# Fitting a helical minibinder to the epimerase UlaF

How can a small protein grip a surface where oily side chains sit among charged ones? Covering a nonpolar group is generally favorable, but stripping water from a charge is costly unless a partner takes its place. This site on UlaF, an L-ribulose-5-phosphate 4-epimerase from Eubacteriales, poses that problem to a three-helix minibinder. All structures and binding outcomes here are computed rather than measured, so read them as predictions.

Target sequence: MNSIILLSLKEQLLKASKEVGLSGLCRHKTGNLSVINRKEQYIIITPSAISKARLVLADLVVCDFEGNILDNPNNNKPSSELPMHIACYRNRGDVHSVVHTHSTYATAFAVKGLEIPPVVTESVFYNDNTTVIGYGKPGSAELAEKVAAGISDNSDVLILEKHGVIVMGEAIAETILKAKYVEEVAKVALLSSMLNENNL

Starting binder: SNREFRRRFSRLMRNQREELEAALEEDDIARTRELAARHRQERREFLRERFGDDEEMFNYFNDVFEQDDRDFERFLRRAEDH

The predicted pose of the binder on its target:
């Protein structure tokens, strides 16, 4: 692993992780983020059970595509959701970052197994489409298999039934921006749907 | 179309990443800094083409990448000192 490229990727992931933690997209210990180096074939992922807002550089875990640990300075467990991050990378060769959140409004659609409709201009950042993935136990091979089966070139956003969302992108900064827009559009979609014909 | 925008933007970012990584692998900090400056301008032009006079959409997207550019320059200064 080239040390300067690895450090650069770790710093980018750390910054993004703190931002989603502080912004409320990944409150408490929820959510996980990863980036990939495809040339050297490794994934850097956030650890289990540590608040995104409190991460330090040494907390990040480097894994291969089989989930074997390549670098782990603080001896953390990688996120239990690593299998579905790998599924994203294996099925979308244009993706270099994956963000998984339990953000409130987007997760409300996930609870109902509903796509988030593209009700406002900001939906352009994640392409007008979301894809619903049927329920699989969090962290399970079953969930990762369902994610793999549901991935297409038409959507960067996967709605995980009764769980949360996955957002895929080319760079981590872009990917967390998409995740923020997904949440904002979900909020508008939900609130606007509460305006019904009986109120007119 | 949003699909066309996303495909083109993804291609731009991929090409920029590959150039930066190649320069970093060569330990060529001066060239890496030069590429970063060119890439910043290329992204601004691409976003301006897509959003035109929609300053809110342009700035919201562009401000994230400009913060990343500042953080990357700080990273390069540290790498240059060592």
């Amino acid at each position: 692993m080239n040390s300067i490229i690895l450090l650069s990727l770790k710093e980018q992931l750390l910054k993004a992780s703190k931002e989603v933690g502080l912004s409320g997209l990944c409150r408490h210990k929820t959510g996980n983020l990863s980036v990939i180096n495809r040339k050297e074939q490794y994934i850097i992922i956030t650890p289990s059970a540590i608040s995104k807002a409190r991460l330090v550089l040494a907390d990040l875990v480097v894994c291969d595509f089989e989930g074997n640990i390549l670098d782990n300075p603080n001896n953390n467990k990688p996120s239990s959701e690593l299998p579905m991050h790998i599924a994203c990378y294996r099925n979308r060769g244009d993706v270099h970052s994956v963000v998984h959140t339990h953000s409130t409004y987007a997760t409300a659609f996930a609870v109902k197994g509903l796509e988030i409709p593209p009700v406002v201009t900001e939906s352009v950042f994640y392409n007008d489409n979301t894809t619903v993935i049927g329920y699989g136990k969090p962290g399970s091979a079953e969930l990762a298999e369902k994610v793999a089966a549901g991935i297409s070139d038409n959507s960067d956003v996967l709605i995980l039934e009764k769980h949360g969302v996955i957002v895929m992108g080319e760079a981590i900064a872009e990917t967390i921006l998409k995740a923020k827009y997904v949440e904002e559009v979900a909020k508008v979609a939900l609130l606007s749907s509460m305006l019904n014909e009986n109120n007119l | 179309s949003n699909r066309e925008f996303r495909r083109r933007f993804s291609r731009l970012m991929r090409n920029q990443r590959e150039e930066l990584e190649a320069a970093l692998e060569e330990d060529d900090i001066a060239r890496t800094r030069e590429l970063a400056a060119r890439h910043r301008q290329e992204r601004r032009e691409f976003l301006r083409e897509r959003f035109g006079d929609d300053e809110e959409m342009f700035n919201y997207f562009n401000d994230v990448f400009e913060q990343d550019d500042r953080d990357f320059e700080r990273f390069l200064r540290r790498a240059e000192d060592h």

Mutations are always in the binder. Each variant is made from, and compared with, the parent sequence, meaning the best design so far.

## 1. F61M/F65A

On binder helix 3, Phe61 rests against target Phe125, and Phe65 against target Glu174. Is predicted binding preserved, improved, or reduced following F61M/F65A?

Reduced, so the parent sequence stays. Met61 reaches target Phe125 and Leu177, but Ala65 has no lasting partner. Removing the ring at 65 may leave a gap, though either mutation could contribute.

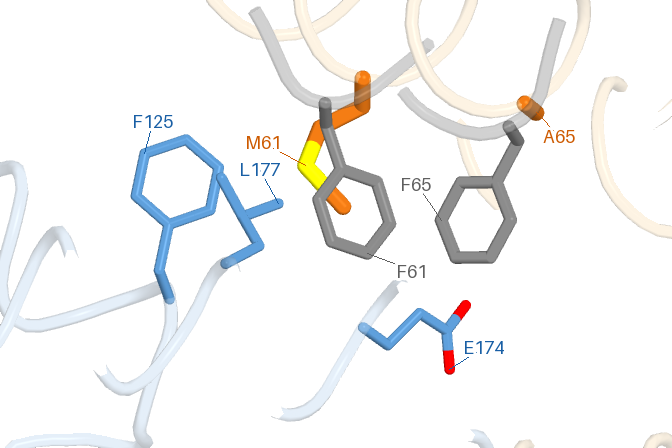
F61M/F65A beside target Phe125, Glu174 and Leu177, with old side chains gray, new ones orange and target residues blue. Dashes in these pictures mark polar contacts in a single prediction; the discussion ignores those that don't recur across predictions.

## 2. F9Y/R17H

On binder helix 1, Phe9 has no consistent partner, while Arg17 hydrogen-bonds to target His96 and forms a salt bridge with target Glu170. Is the design expected to bind worse after F9Y/R17H?

Yes, far worse, and both mutations are dropped. The binder cannot be placed reliably, so its contacts are unknown. Histidine, shorter and mostly neutral, probably cannot replace arginine, although Tyr9 may also matter.

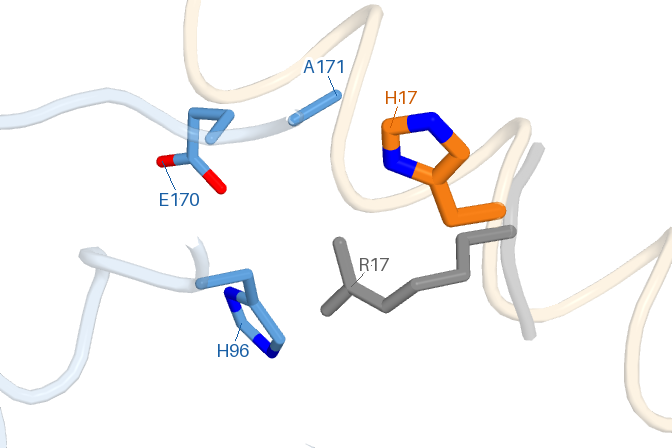
R17H with target His96, Glu170 and Ala171.

## 3. L24K

Leu24, on binder helix 1, nestles against target Ile4 and Ile5. Could L24K weaken the interaction?

Yes, a severe weakening is predicted, and leucine stays. No dependable bound arrangement emerges. This mutation acts alone, and the likely cost is pressing a charge against nonpolar isoleucines.

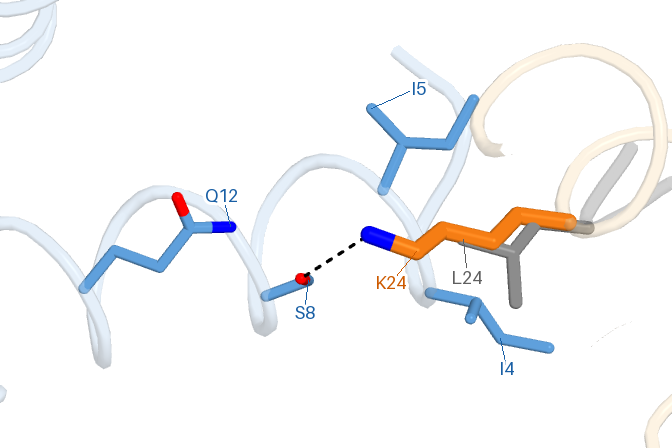
L24K with target Ile4, Ile5, Ser8 and Gln12.

## 4. R17N/A79W

Binder Arg17 engages target His96 and Glu170, while Ala79, on helix 3, grazes target Ile4. Which better describes the modeled R17N/A79W variant: a stronger binder than the parent sequence, or a weaker one?

A weaker one, and it is set aside. Trp79 covers target Ile4 and Leu7, but Asn17 only brushes target Ala171. The added packing apparently cannot repay the lost hydrogen bond and salt bridge.

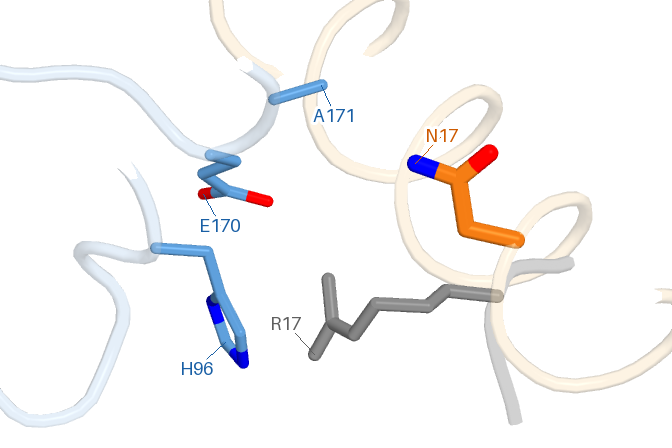
R17N with target His96, Glu170 and Ala171.

## 5. N2Q/S10V

On binder helix 1, Asn2 touches target Val124 and hydrogen-bonds to target Asp128, while Ser10 skims target Glu170. Does N2Q/S10V preserve, improve, or reduce predicted binding?

It reduces it, so neither mutation is kept. Val10 settles against target Glu170, but Gln2 loses the hydrogen bond. Glutamine's extra carbon may misplace the amide, though that effect is not isolated.

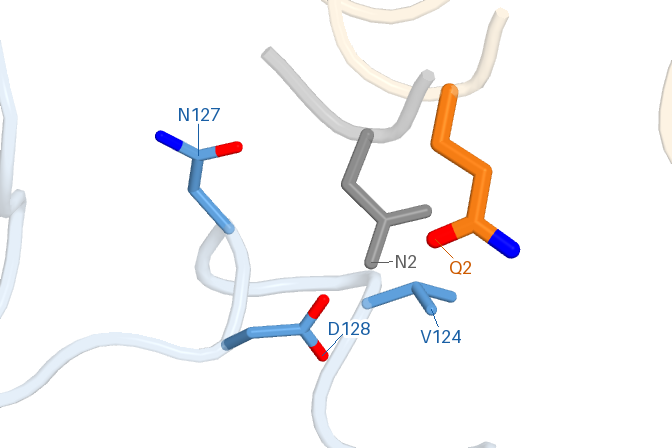
N2Q with target Val124, Asn127 and Asp128.

## 6. R17Y/V64I

Binder Arg17 links target His96 and Glu170, and Val64, on helix 3, meets target Leu177. Is R17Y/V64I predicted to bind worse than the parent sequence?

Yes, and it is discarded. Ile64 retains target Leu177, while Tyr17 lies against target Ala171 without arginine's polar bonds. Binder Met13 also loses target Glu170 and Glu174. A neutral ring seems a poor substitute for a long cation here.

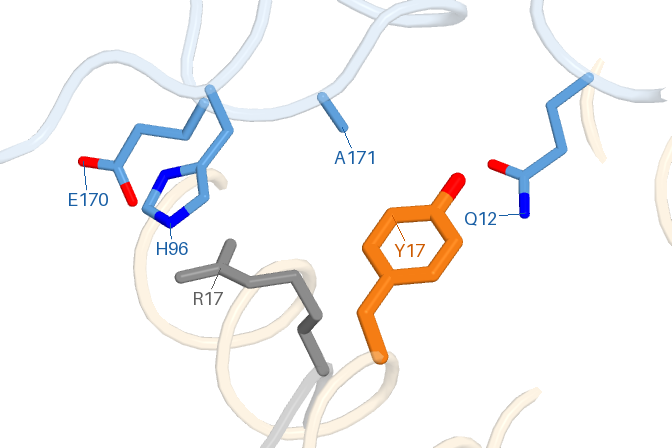
R17Y with target Gln12, His96, Glu170 and Ala171.

## 7. M13Y/Y60F

Met13, on binder helix 1, contacts target Glu170 and Glu174. Tyr60, on helix 3, touches target Leu177 and Tyr181 and hydrogen-bonds to target Glu184. Could M13Y/Y60F weaken the interaction?

Yes, weaker binding is expected, so the parent sequence stands. Tyr13 meets target Glu170 and Ala171, and Phe60 meets target Glu122, Phe125 and Tyr181. Binder Arg17 trades its salt bridge for a hydrogen bond to the target backbone, perhaps crowded by Tyr13, although Phe60 could share the blame.

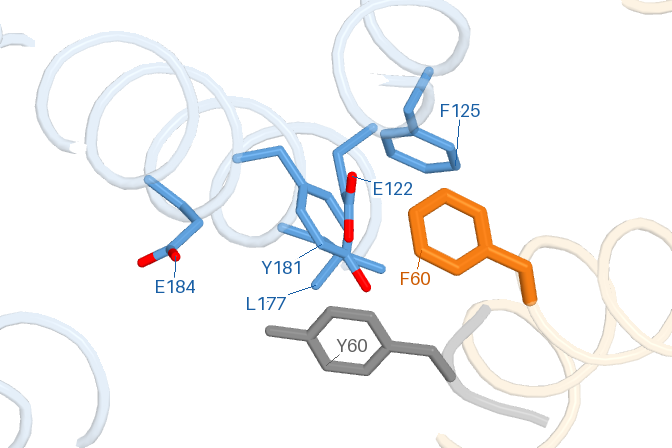
Y60F with target Glu122, Phe125, Leu177, Tyr181 and Glu184.

## 8. M57L/F61N

On binder helix 3, Met57 lies against target Thr121 and Glu122, and Phe61 against target Phe125. Is M57L/F61N predicted to be a stronger binder or a weaker one?

A stronger binder, and it becomes the parent sequence. Leu57 has no persistent contact, Asn61 touches target Val124 and Phe125, and binder Phe65 gains target Phe125. Less bulk at 61 may let neighbors settle, but the contacts do not clearly explain the gain.

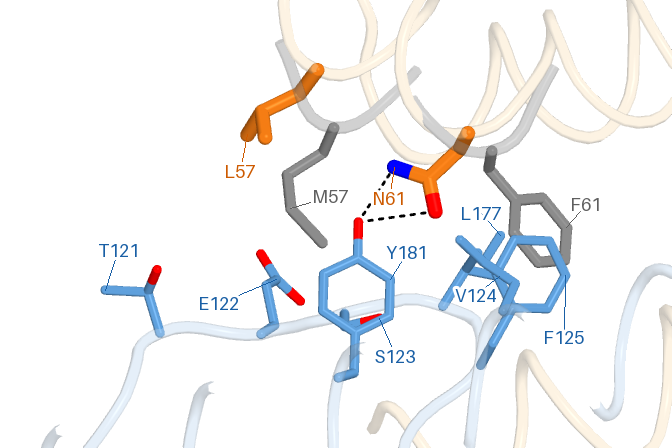
M57L/F61N with target Thr121, Glu122, Val124 and Phe125.

## 9. R14E/F75D

Arg14, on binder helix 1, touches target Glu170. Phe75, on helix 3, sits among target Ile4, Leu7, Ser8 and Glu11. Is computed binding preserved, improved, or reduced following R14E/F75D?

Greatly reduced, and the variant is rejected. No trustworthy complex emerges. Both new acids would face target glutamates, and a large nonpolar ring disappears, so repulsion and lost packing are plausible causes.

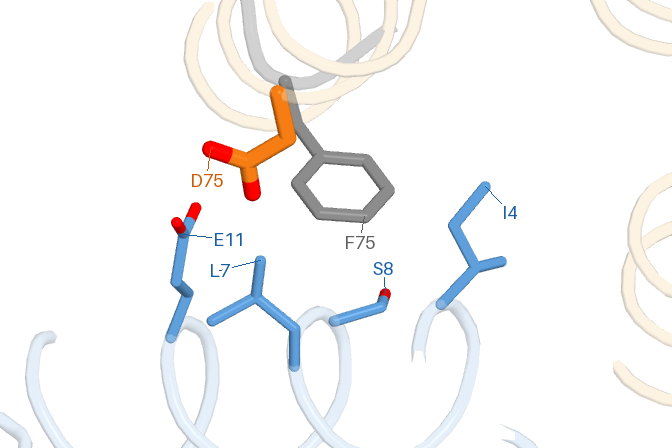
F75D, overlaid on the earlier design's pose, with target Ile4, Leu7, Ser8 and Glu11.

## 10. F9L/Y60Q

Binder Phe9 now touches target Phe125, while Tyr60 engages target Leu177, Tyr181 and Glu184. Is the design a worse binder after F9L/Y60Q?

No, it is predicted to bind about the same, and the parent sequence stays. Leu9 meets target Val124, while Gln60 scarcely reaches target Tyr181. Tyrosine's ring and hydrogen bond may be dispensable, unless Leu9 offsets their loss.

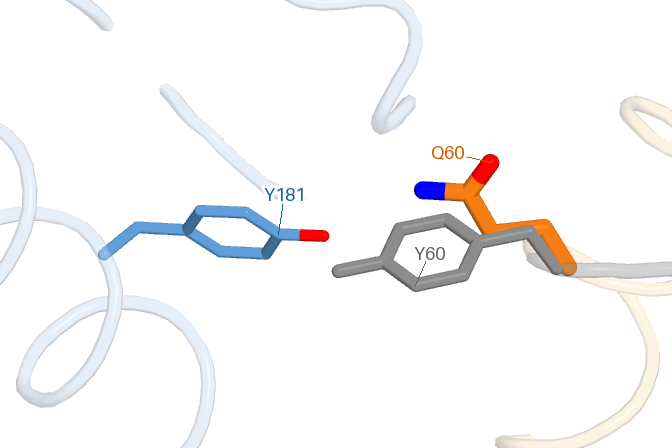
Y60Q near target Tyr181, with the old binder overlaid on the new pose.

## 11. S10T/N61H

Binder Ser10 brushes target Glu170 and Glu174, and Asn61 contacts target Val124 and Phe125. Could S10T/N61H weaken the interaction?

Unlikely; predicted binding stays similar, and the pair is not adopted. Thr10 only grazes target Asp94 and Glu170, while His61 meets target Phe125 and Tyr181. This looks like an even exchange, despite added hydrogen bonds from binder Asn2 and Arg3.

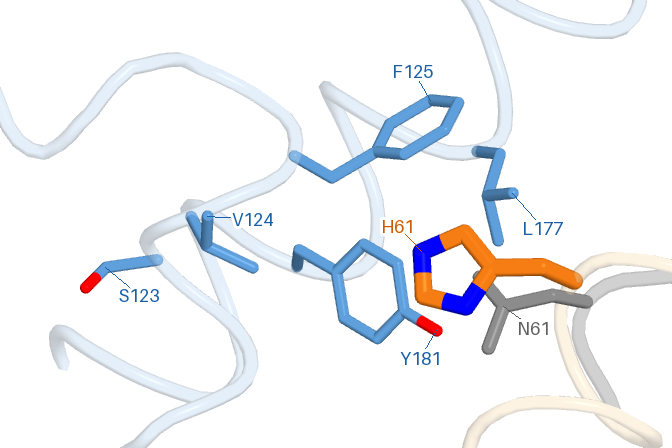
N61H with target Val124, Phe125, Leu177 and Tyr181.

## 12. L24M/F65R

Binder Leu24 covers target Ile4 and Ile5, while Phe65 touches target Phe125, Ala173 and Glu174. Which better describes the modeled L24M/F65R variant: a stronger binder or a weaker one?

A weaker one, so it is dropped. Met24 keeps the isoleucine contacts and Arg65 forms a salt bridge with target Glu174. However, the binder shifts, and its Phe5 and Phe9 lose target Val124 and Phe125. The charge pair may not compensate for disrupted packing, though neither mutation is isolated.

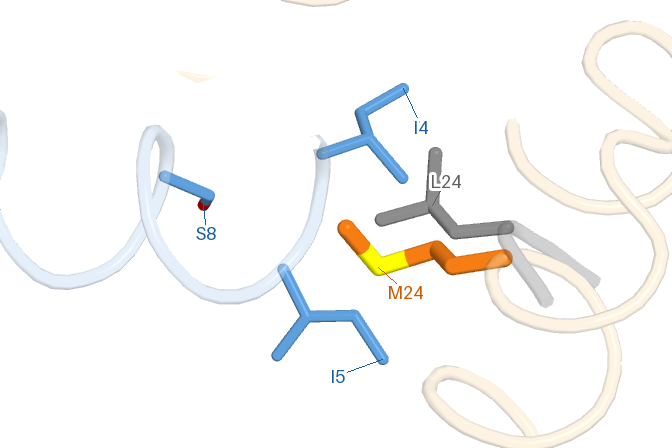
L24M with target Ile4, Ile5 and Ser8.

## 13. D27E/R50N

Neither Asp27, in a binder loop, nor Arg50, on helix 2, consistently touches the target. Is predicted binding preserved, improved, or reduced following D27E/R50N?

Preserved, and the parent sequence remains. Glu27 and Asn50 also lack lasting partners, which probably explains the tolerance.

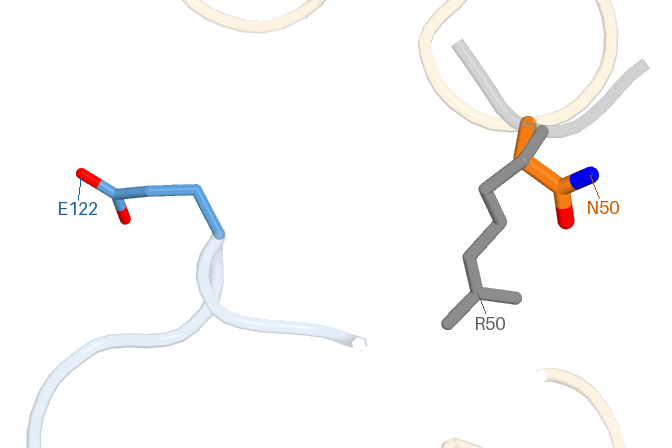
R50N with target Glu122.

## 14. S10T/M13L

Binder Ser10 lightly touches target Glu170 and Glu174, and Met13 now rests against target Ala171 and Glu174. Does S10T/M13L make a worse binder?

No, it is predicted to bind better and becomes the parent sequence. Thr10 hydrogen-bonds to target Glu174, Leu13 lies along target Glu170 and Glu174, and binder Asn61 gains target Leu177 and Tyr181. The pair may suit glutamate's dual character, offering a hydroxyl to its charged tip and a nonpolar surface to its carbon stem.

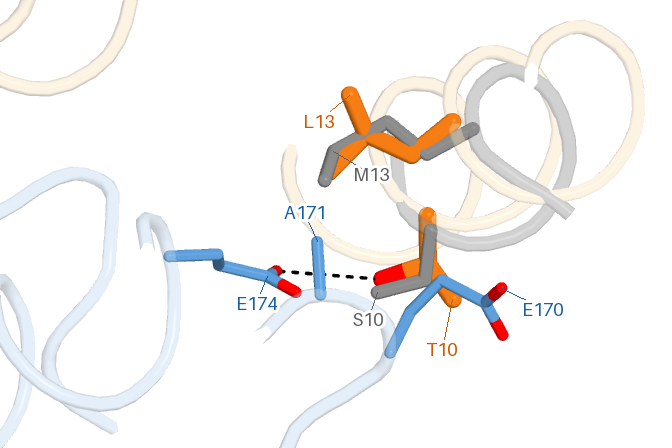
S10T/M13L with target Glu170, Ala171 and Glu174.

## 15. N61M

Binder Asn61 now contacts target Leu177 and hydrogen-bonds to target Tyr181. Could N61M weaken the interaction?

Unlikely; it is predicted to strengthen it, and methionine is carried forward. Met61 spans target Phe125, Leu177 and Tyr181. A flexible nonpolar chain probably fills this oily patch well enough to outweigh the lost hydrogen bond.

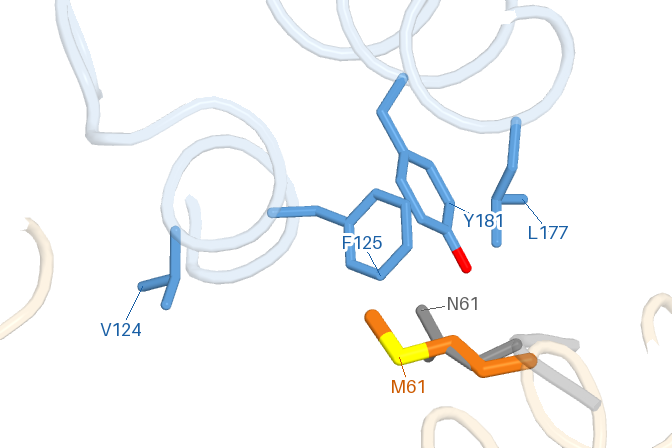
N61M with target Val124, Phe125, Leu177 and Tyr181.

## 16. N2R/L13M

Binder Asn2 touches target Val124 and hydrogen-bonds to target Asp128, while Leu13 covers target Glu170 and Glu174. Is N2R/L13M expected to be a stronger binder than the parent sequence, or a weaker one?

A far weaker one, and it is discarded. Arg2 forms a salt bridge with target Asp128 and Met13 keeps leucine's partners, but binder Leu57 and Phe65 lose contacts. The longer arginine may disturb the fit, although the contacts hardly explain so large a drop.

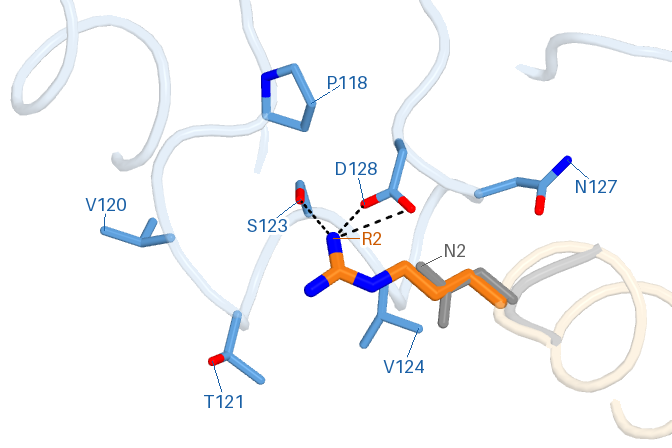
N2R with target Thr121, Val124, Asn127 and Asp128.

## 17. R6T/F9L

Arg6, on binder helix 1, touches target Asn127, bonds to target Asp156 and the Asp153 backbone, and lies near target Arg92. Binder Phe9 meets target Phe125. Is predicted binding preserved, improved, or reduced following R6T/F9L?

Improved, and both mutations join the parent sequence. Thr6 retains only target Asn127, Leu9 skims target Glu174, and binder Leu57 gains target Phe125. Relief of repulsion between the arginines, or repacking around smaller side chains, may outweigh the lost salt bridge.

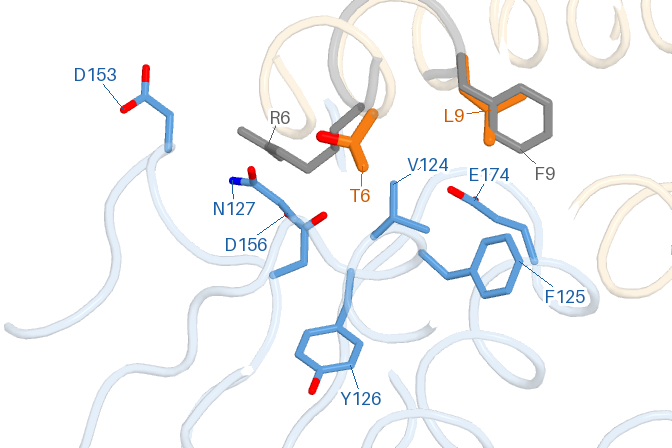
R6T/F9L with target Phe125, Asn127, Asp153, Asp156 and Glu174.

## 18. N2Y/R3E

On binder helix 1, Asn2 hydrogen-bonds to target Asp128. Arg3 hydrogen-bonds to target Asn154 and, through its own backbone, to target Asn127. Is the design expected to bind worse after N2Y/R3E?

Yes, far worse, so the parent sequence stands. The binder's position becomes uncertain. Tyrosine may be too bulky for asparagine's place, and glutamate may be repelled by these acidic target loops.

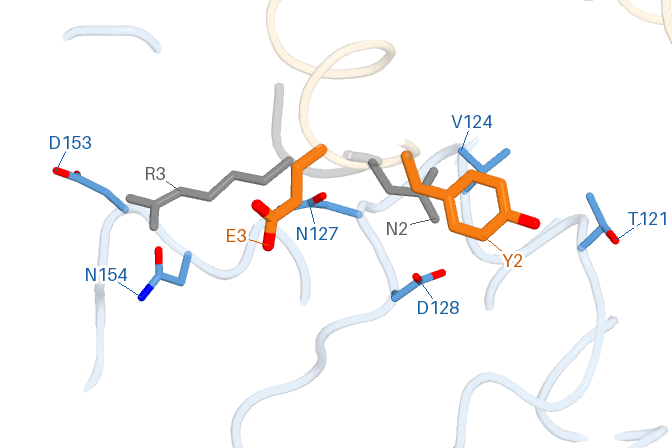
N2Y/R3E with target Val124, Asn127, Asp128, Asp153 and Asn154.

## The resulting design

Variant 17 is the overall best, with far better predicted binding than the starting binder. Relative to that sequence, it carries R6T/F9L/S10T/M13L/M57L/F61M.

Final binder: SNREFTRRLTRLLRNQREELEAALEEDDIARTRELAARHRQERREFLRERFGDDEELFNYMNDVFEQDDRDFERFLRRAEDH

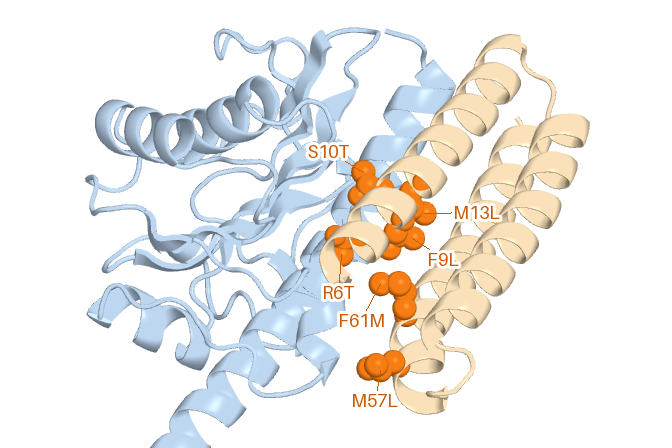
The final complex, with the target pale blue, the binder pale orange and side chains that differ from the start as orange spheres.

## What this target wants

The predictions favor nonpolar side chains over the target's oily patches. Binder Leu24 and Phe75 cover the region around target Ile4, Ile5 and Leu7. Binder Phe51, Leu57, Tyr60 and Met61 gather around target Phe125, Leu177 and Tyr181. Single mutations support leucine over lysine at 24 and methionine over asparagine at 61; the other preferences are inferred from contacts and paired mutations.

In the polar regions, the models favor binder Arg17 against target His96 and Glu170, with binder Thr10 and Leu13 nearby. They also favor compact Asn2 and hydrogen-bonding Arg3 at the binder's tip, along with the smaller Thr6 and Leu9 as a pair. Binder Glu25, Asp71 and Arg78 form salt bridges with target Lys39, Lys15 and Glu11, respectively, though their importance is untested.

The predictions argue against charges at binder positions 24 and 75, replacing Arg17 or Phe65, and enlarging Asn2. They also caution against judging a mutation by a new salt bridge alone, since the packing lost elsewhere may be worth more.